# Nanobody mutations against a gamma-glutamylcyclotransferase family protein

The target was a gamma-glutamylcyclotransferase family protein from Rhizobiaceae.

Target sequence: MVEIVHVFAFGTLKKGFVLHQRGLAGAHYCGRAQTRKAYPMVIAGQWFAPMMFDEPGTGSIVSGELYELSGEMLSKLDRLESVGQPGHFRKRIELETASGNLADAFAYFKARRLAVPIYTGYLSTYDDDRFVPTERRS

Starting nanobody, numbered sequentially along the chain: EVQLVESGGRLVRTGGSLRLSCAASGSLSNIGSMGWFRQAPGKEREVVALIQFGRNRTWHADFVKGRFTISRDNAKNTVYLQMNSLKPEDTAVYYCAAFEKLGYGNYWGQGTQVTVSS

Co-folded model of the target and the binder:
């Protein structure tokens, strides 16, 4: 039995961004989507990561991409996104697809305390190229 | 287990220069970057500059760009902030910080006071 899940890519996992291939190669692209509620999303931390905080109602409607993937792929993505380490988690959120349909998908959040420093105000779209992937941090 | 000791803060006149030093010691193998932050009275602490260890890549806040330069002496585990063209608005306590590669821990010095007189 194949487990099917959905993931909302708003940051480095988006098509054309540095973690897309590593995280979502083989996943089925389902189109553009945006969050139903506002969320704070910033560029933060020593590696210039896009970070979204689980503080709905603050920030902006965040735009991104919806992907369908297997439970095995989700497990690999969790490792890439450091789920299980302090302050790193995923949570199911409501989205609106480009066609206006409601969708439900996992998004990867960070605790605000990891955002030291914060480089931007609240963003609706991630469009920064400064992120430093793990292999380039040594 | 990481200790950071800042030095070099003092009173200087507008237009003057000053170099801050931060000596790092302890268990540094898991540190990915170091940086300078500042906090003026009644304001939140704000990032001034960062240096990433792997490639010595630097970043400077816009409000200090062209005036301040972060650098690192790899042999001495020391990070510097060269501060030129100082303004009264630069008056603050300057803190050195070090960040673990995965972001779980950060370490702070006790700060060094920089006062820029008009």
């Amino acid at each position: 039995m194949v487990e099917i899940v959905h993931v909302f890519a708003f940051g480095t996992l988006k098509k054309g961004f540095v973690l897309h291939q590593r995280g979502l190669a083989g996943a089925h692209y389902c189109g553009r989507a945006q969050t139903r509620k506002a969320y704070p999303m910033v560029i933060a931390g020593q590696w210039f990561a896009p970070m979204m905080f689980d503080e709905p109602g603050t920030g902006s409607i965040v735009s991104g991409e919806l992907y369908e993937l297997s439970g095995e792929m989700l497990s690999k993505l969790d490792r890439l996104e450091s789920v299980g380490q302090p302050g790193h988690f995923r949570k199911r959120i409501e989205l609106e697809t480009a066609s206006g349909n409601l969708a439900d998908a996992f998004a990867y959040f960070k605790a605000r305390r990891l955002a030291v420093p914060i480089y931007t105000g609240y963003l609706s779209t991630y469009d920064d190229d400064r992120f430093v992937p793990t292999e380039r941090r040594s | 287990e990481v200790q950071l000791v800042e030095s070099g803060g003092r009173l200087v006149r507008t237009g003057g220069s000053l170099r801050l030093s931060c000596a790092a010691s302890g268990s540094l193998s898991n540190i990915g970057s170091m940086g300078w932050f500042r906090q003026a009275p009644g304001k939140e602490r704000e990032v001034v500059a960062l240096i990433q260890f792997g490639r010595n890549r630097t970043w400077h806040a816009d409000f200090v760009k062209g005036r301040f330069t972060i650098s690192r002496d790899n042999a001495k585990n020391t990070v510097y902030l060269q501060m030129n063209s100082l303004k009264p608005e630069d008056t603050a306590v300057y803190y050195c910080a070090a960040f673990e590669k995965l972001g779980y821990g950060n370490y702070w010095g006790q700060g060094t006071q920089v006062t820029v007189s008009s």

All structures and binding effects described here were computed, not measured.

## Mutant 1: R55E and K101Q

The binder's R55, in CDR2, lay against the like-charged target R136, while K101, in CDR3, made a backbone hydrogen bond to target W47. With R55E and K101Q together, the mutant ranked far worse than the start. No reliable complex was modelled, and neither mutation could be blamed separately.

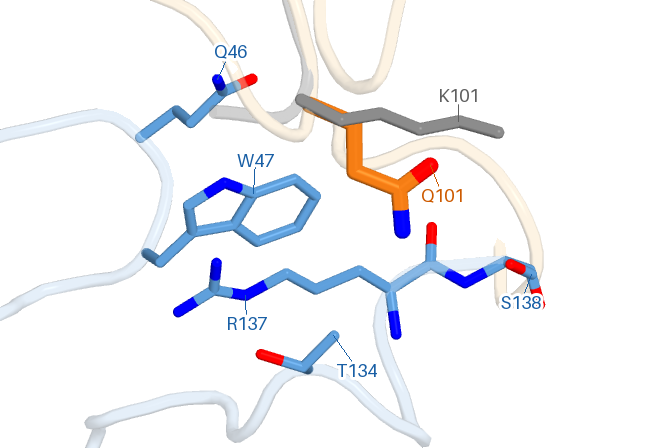
K101Q laid onto the starting pose near target Q46, W47, R137 and S138, with the old side chain gray, the new one orange and target residues blue. Throughout, dashed lines are the polar contacts of just the one model drawn; the text goes by what most predictions agree on, which may be fewer bonds.

## Mutant 2: R55I

R55I replaced the same arginine, beside target R136, with a branched hydrocarbon. Predicted binding was improved, and this mutant became the running best. I55 rested against target V132 and R136, and binder R57 gained a hydrogen bond to the backbone of target R130, amid other contact shifts. The likely benefit was relief of charge repulsion with nonpolar packing retained.

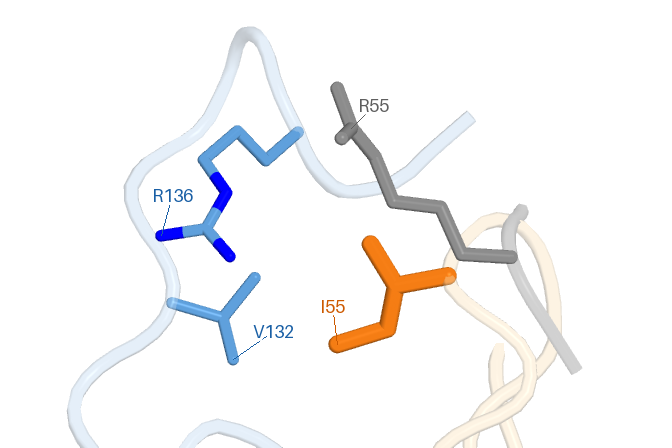
R55I beside target V132 and R136.

## Mutant 3: F99D

F99D put a short acid in place of the CDR3 ring that touched target Q46 and V116. The mutation was expected to hurt. D99 kept the Q46 contact but lost V116, and binder S33 and E100 lost their backbone hydrogen bonds to Q46. Removing the broad ring probably loosened this patch.

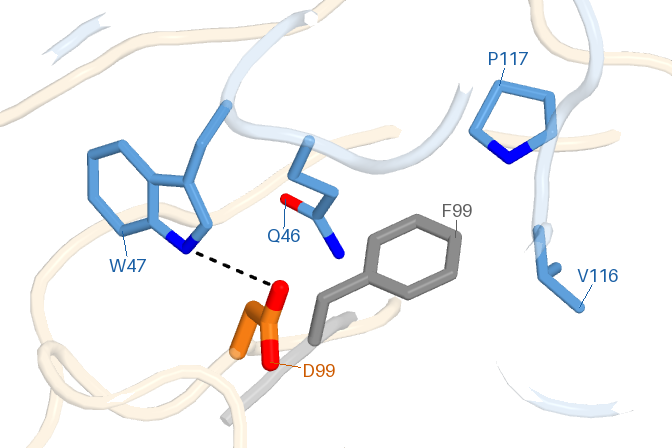
F99D with target Q46, W47, V116 and P117.

## Mutant 4: W59V

W59V shrank a CDR2 residue that lay against target F48 and Y119. The calculation strongly disfavored it and gave no dependable binding arrangement. Valine was presumably too small to cover two aromatic residues as tryptophan had.

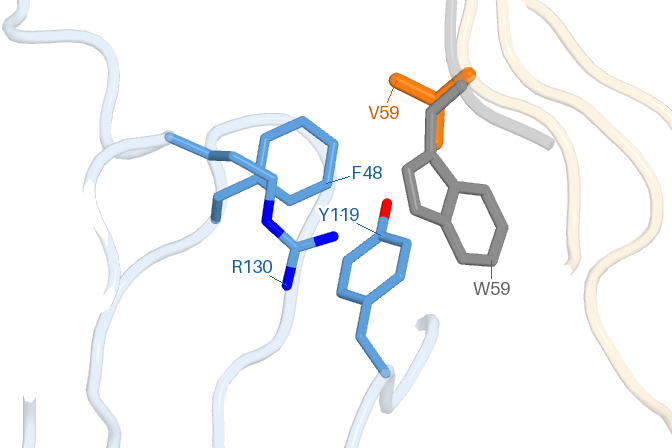
W59V near target F48, Y119 and R130.

## Mutant 5: S33N and I55L

S33N enlarged a CDR1 serine that hydrogen-bonded to target Q46 through both backbone and side chain, and I55L reshaped the residue touching target V132 and R136. Predicted binding was greatly reduced. The binder could not be placed with confidence. Crowding at Q46 was one possible cause, but the two mutations were not tested apart.

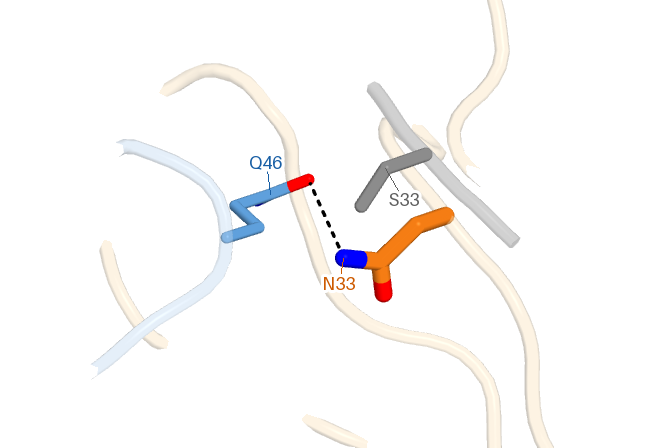
S33N next to target Q46.

## Mutant 6: S33L and F99Y

S33L put leucine at the serine facing target Q46, while F99Y added a hydroxyl to the ring touching target Q46 and V116. The pair was predicted to be very harmful, and no trustworthy complex emerged. Both added bulk near Q46, so either or both might have overfilled the site.

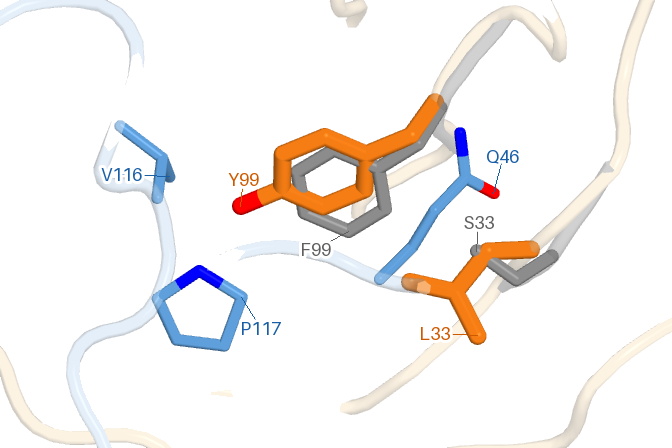
S33L and F99Y laid onto the earlier design's pose, with target Q46, V116 and P117.

## Mutant 7: G54S

G54S gave a side chain to a CDR2 glycine that only grazed target R137 and S138. This mutant ranked far better and became the running best, carrying R55I and G54S. S54 hydrogen-bonded to the backbone of target R136 and settled against R137 and S138. A small hydroxyl group apparently suited the target's C-terminal end, where a backbone partner was within reach.

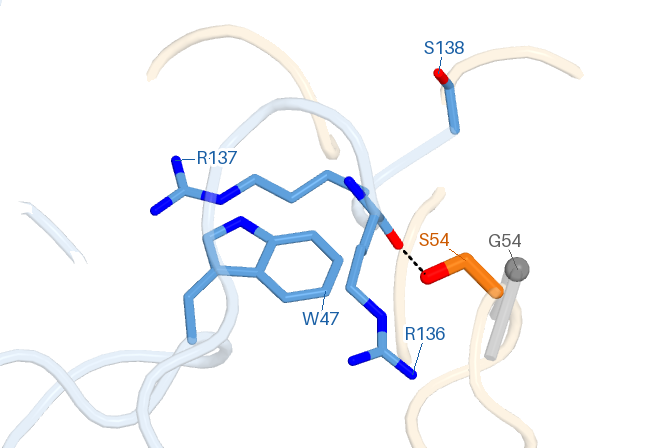
G54S with target W47, R136, R137 and S138.

## Mutant 8: S54Y

S54Y exchanged that serine, bonded to the backbone of target R136, for a large aromatic residue. It was expected to hurt considerably. Y54 still touched target R137 and S138, but the hydrogen bond was gone, as was one between binder Y104 and target H88. Tyrosine probably held its hydroxyl too far out to substitute for serine.

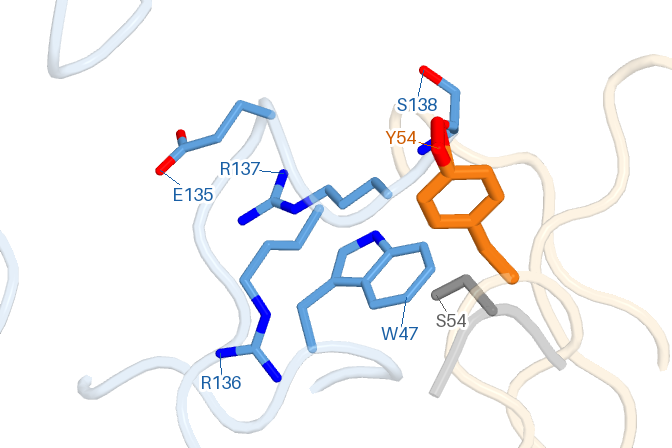
S54Y near target W47 and E135 through S138.

## Mutant 9: Q52S and S54G

Q52S shortened a CDR2 glutamine that bonded to the backbone of target Q46 and touched target F48, while S54G removed the side chain bonded to target R136. The combination was heavily disfavored by the calculation, which left the binder's position uncertain. Glycine had already ranked far below serine at position 54, so the reversion might have sufficed, and the effect of Q52S remained unknown.

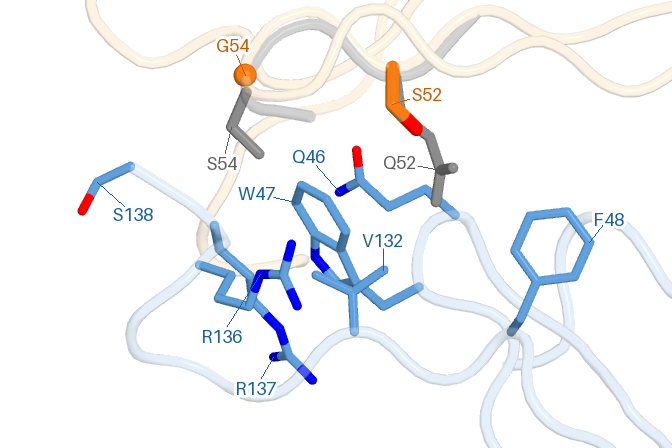
Q52S and S54G laid onto the earlier design's pose, with target Q46, F48, R136 and R137.

## Mutant 10: F99L

F99L kept a hydrophobic residue against target Q46 and V116 but removed its ring. Predicted binding was sharply reduced. L99 reached both partners, yet binder L50 and Q52 lost contact with target F48, and the hydrogen bond from binder S54 moved from the backbone of target R136 to that of R137. Together with F99D, this suggested that phenylalanine's shape helped seat the binder and that hydrophobicity alone was insufficient.

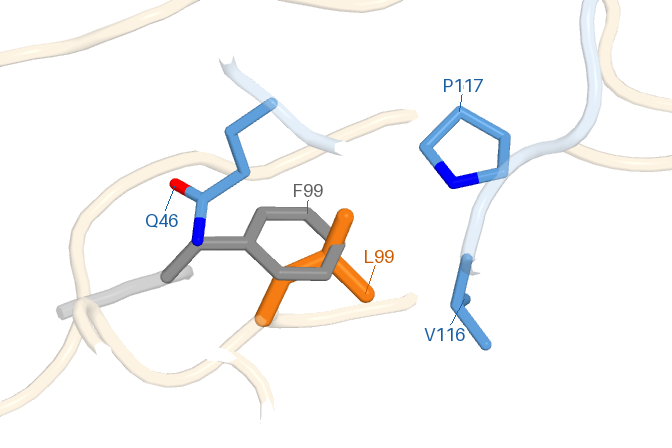
F99L beside target Q46, V116 and P117.

## Mutant 11: S33A

S33A removed the CDR1 hydroxyl that bonded to target Q46. The mutation was predicted to be harmless, ranking about level with the running best, and was not carried forward. A33 retained the backbone hydrogen bond and packing with Q46. Small size therefore seemed more important than the hydroxyl, consistent with the paired mutants containing asparagine or leucine here.

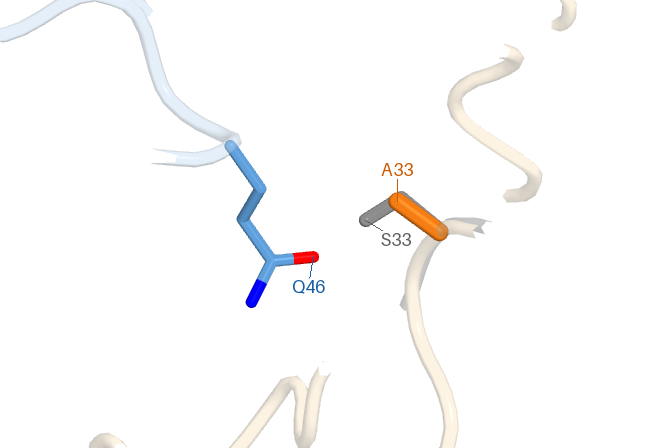
S33A facing target Q46.

## Mutant 12: G105T and N106T

G105T and N106T changed two CDR3 residues that had no lasting contact with the target. The calculation favored the pair, and both joined the running best. T105 still had no steady partner, T106 only brushed target V116, and binder F99 gained contact with target P117. These contacts did little to explain the gain. The branched threonines may have steadied the loop, but neither could be credited alone.

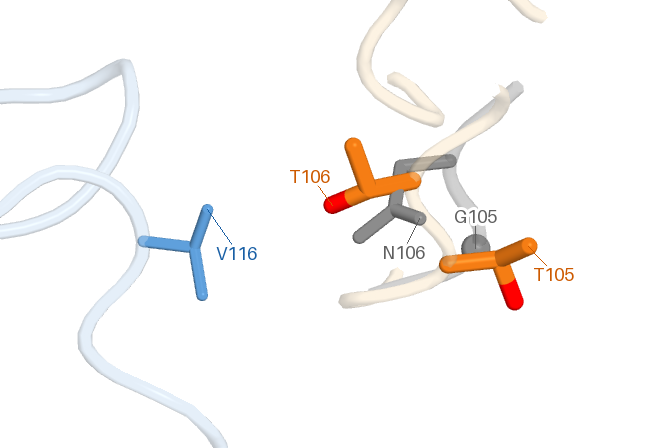
G105T and N106T with target V116.

## Mutant 13: Y104Q

Y104Q replaced a CDR3 tyrosine that hydrogen-bonded to target H88 and lay against both H88 and L114. The mutant ranked much worse than the running best. Q104 still touched L114 and bonded to the backbone of target P86, but lost H88. A flexible amide apparently could not replace a ring that supplied packing and a hydrogen bond to the same histidine.

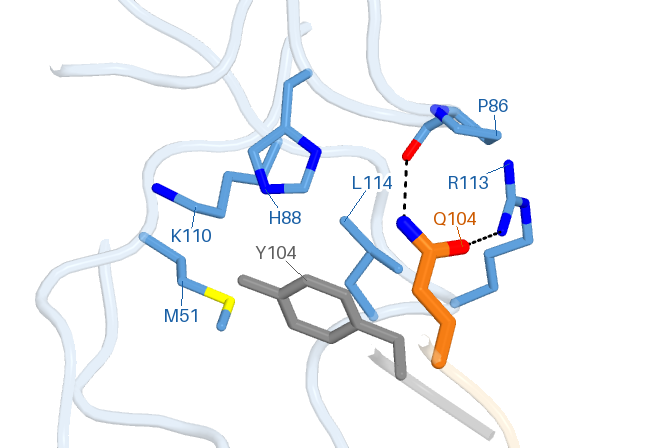
Y104Q among target M51, P86, H88 and L114.

## Mutant 14: S54Y with T105 and T106 present

S54Y again replaced the serine bonded to the backbone of target R136, now in the design carrying both threonines. It was predicted to be harmful. Y54 touched target R137 and S138 without making the hydrogen bond, which again pointed to the value of serine's short reach.

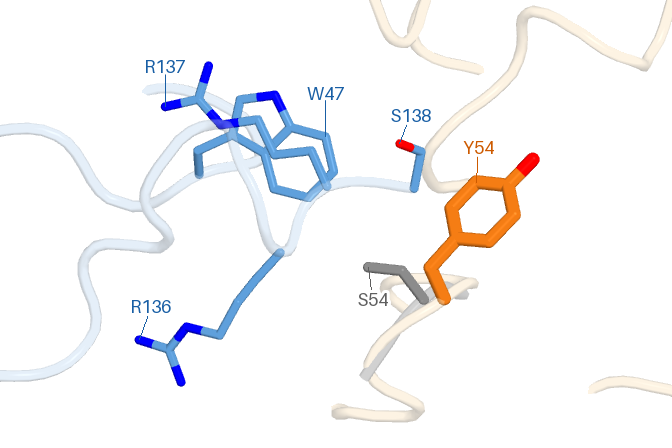
S54Y with target W47, R136, R137 and S138.

## Mutant 15: K101E

K101E reversed the charge of a CDR3 lysine that now rested against target R137 and S138. Predicted binding was reduced by a large margin. E101 made only glancing contact with target Q46, W47, R137 and S138. Binder S33 lost its backbone hydrogen bond to Q46, and binder S54 its bond to target R136. Although an acid might seem suited to a nearby arginine, no salt bridge appeared, and lysine's long chain probably mattered for packing.

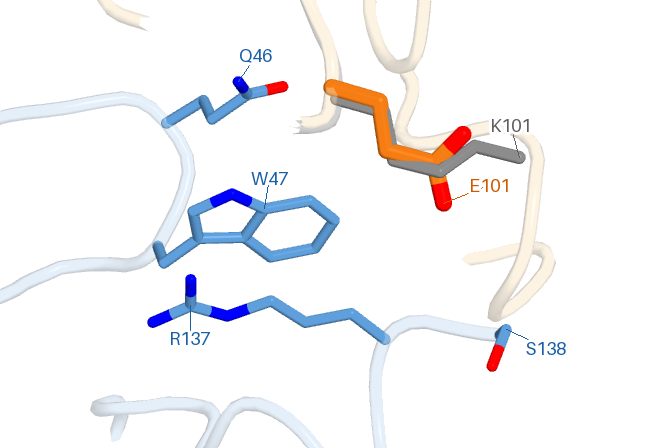
K101E near target Q46, W47, R137 and S138.

## The overall best design

The best design carried G54S, R55I, G105T and N106T. It ranked far better than the start, and its interface was predicted with confidence.

Final sequence: EVQLVESGGRLVRTGGSLRLSCAASGSLSNIGSMGWFRQAPGKEREVVALIQFSINRTWHADFVKGRFTISRDNAKNTVYLQMNSLKPEDTAVYYCAAFEKLGYTTYWGQGTQVTVSS

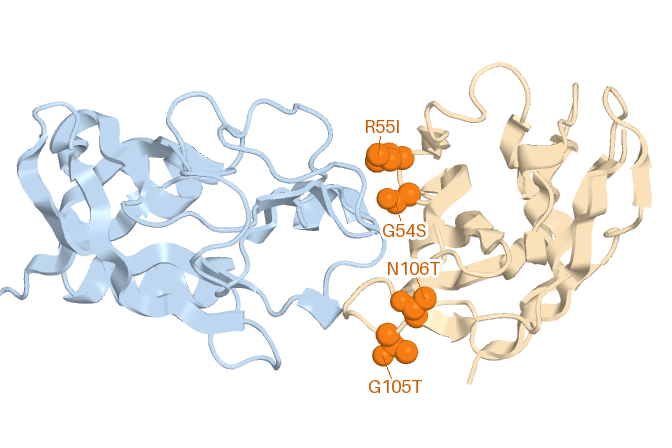
The whole final complex, with the target pale blue, the binder pale orange and side chains that differ from the start as orange spheres.

## What this target wanted from a binder

The predictions favored three aromatic binder residues: W59 against target F48 and Y119, F99 against target Q46, V116 and P117, and Y104 against target H88 and L114. Beside target Q46, they accepted a small serine or alanine at binder position 33. Binder Q52 and E100 also hydrogen-bonded to Q46, though neither was changed alone.

At the target's R136 to S138, the calculation preferred a short hydrogen-bonding serine at binder position 54, nonpolar isoleucine over arginine at 55, and lysine over glutamate at 101. Threonines at binder positions 105 and 106 were favored as a pair.

The predictions argued against replacing the three aromatic rings with smaller side chains, placing glycine or tyrosine at 54, or putting an acid at 101. Larger residues at 33 also looked risky, although they appeared only alongside other mutations.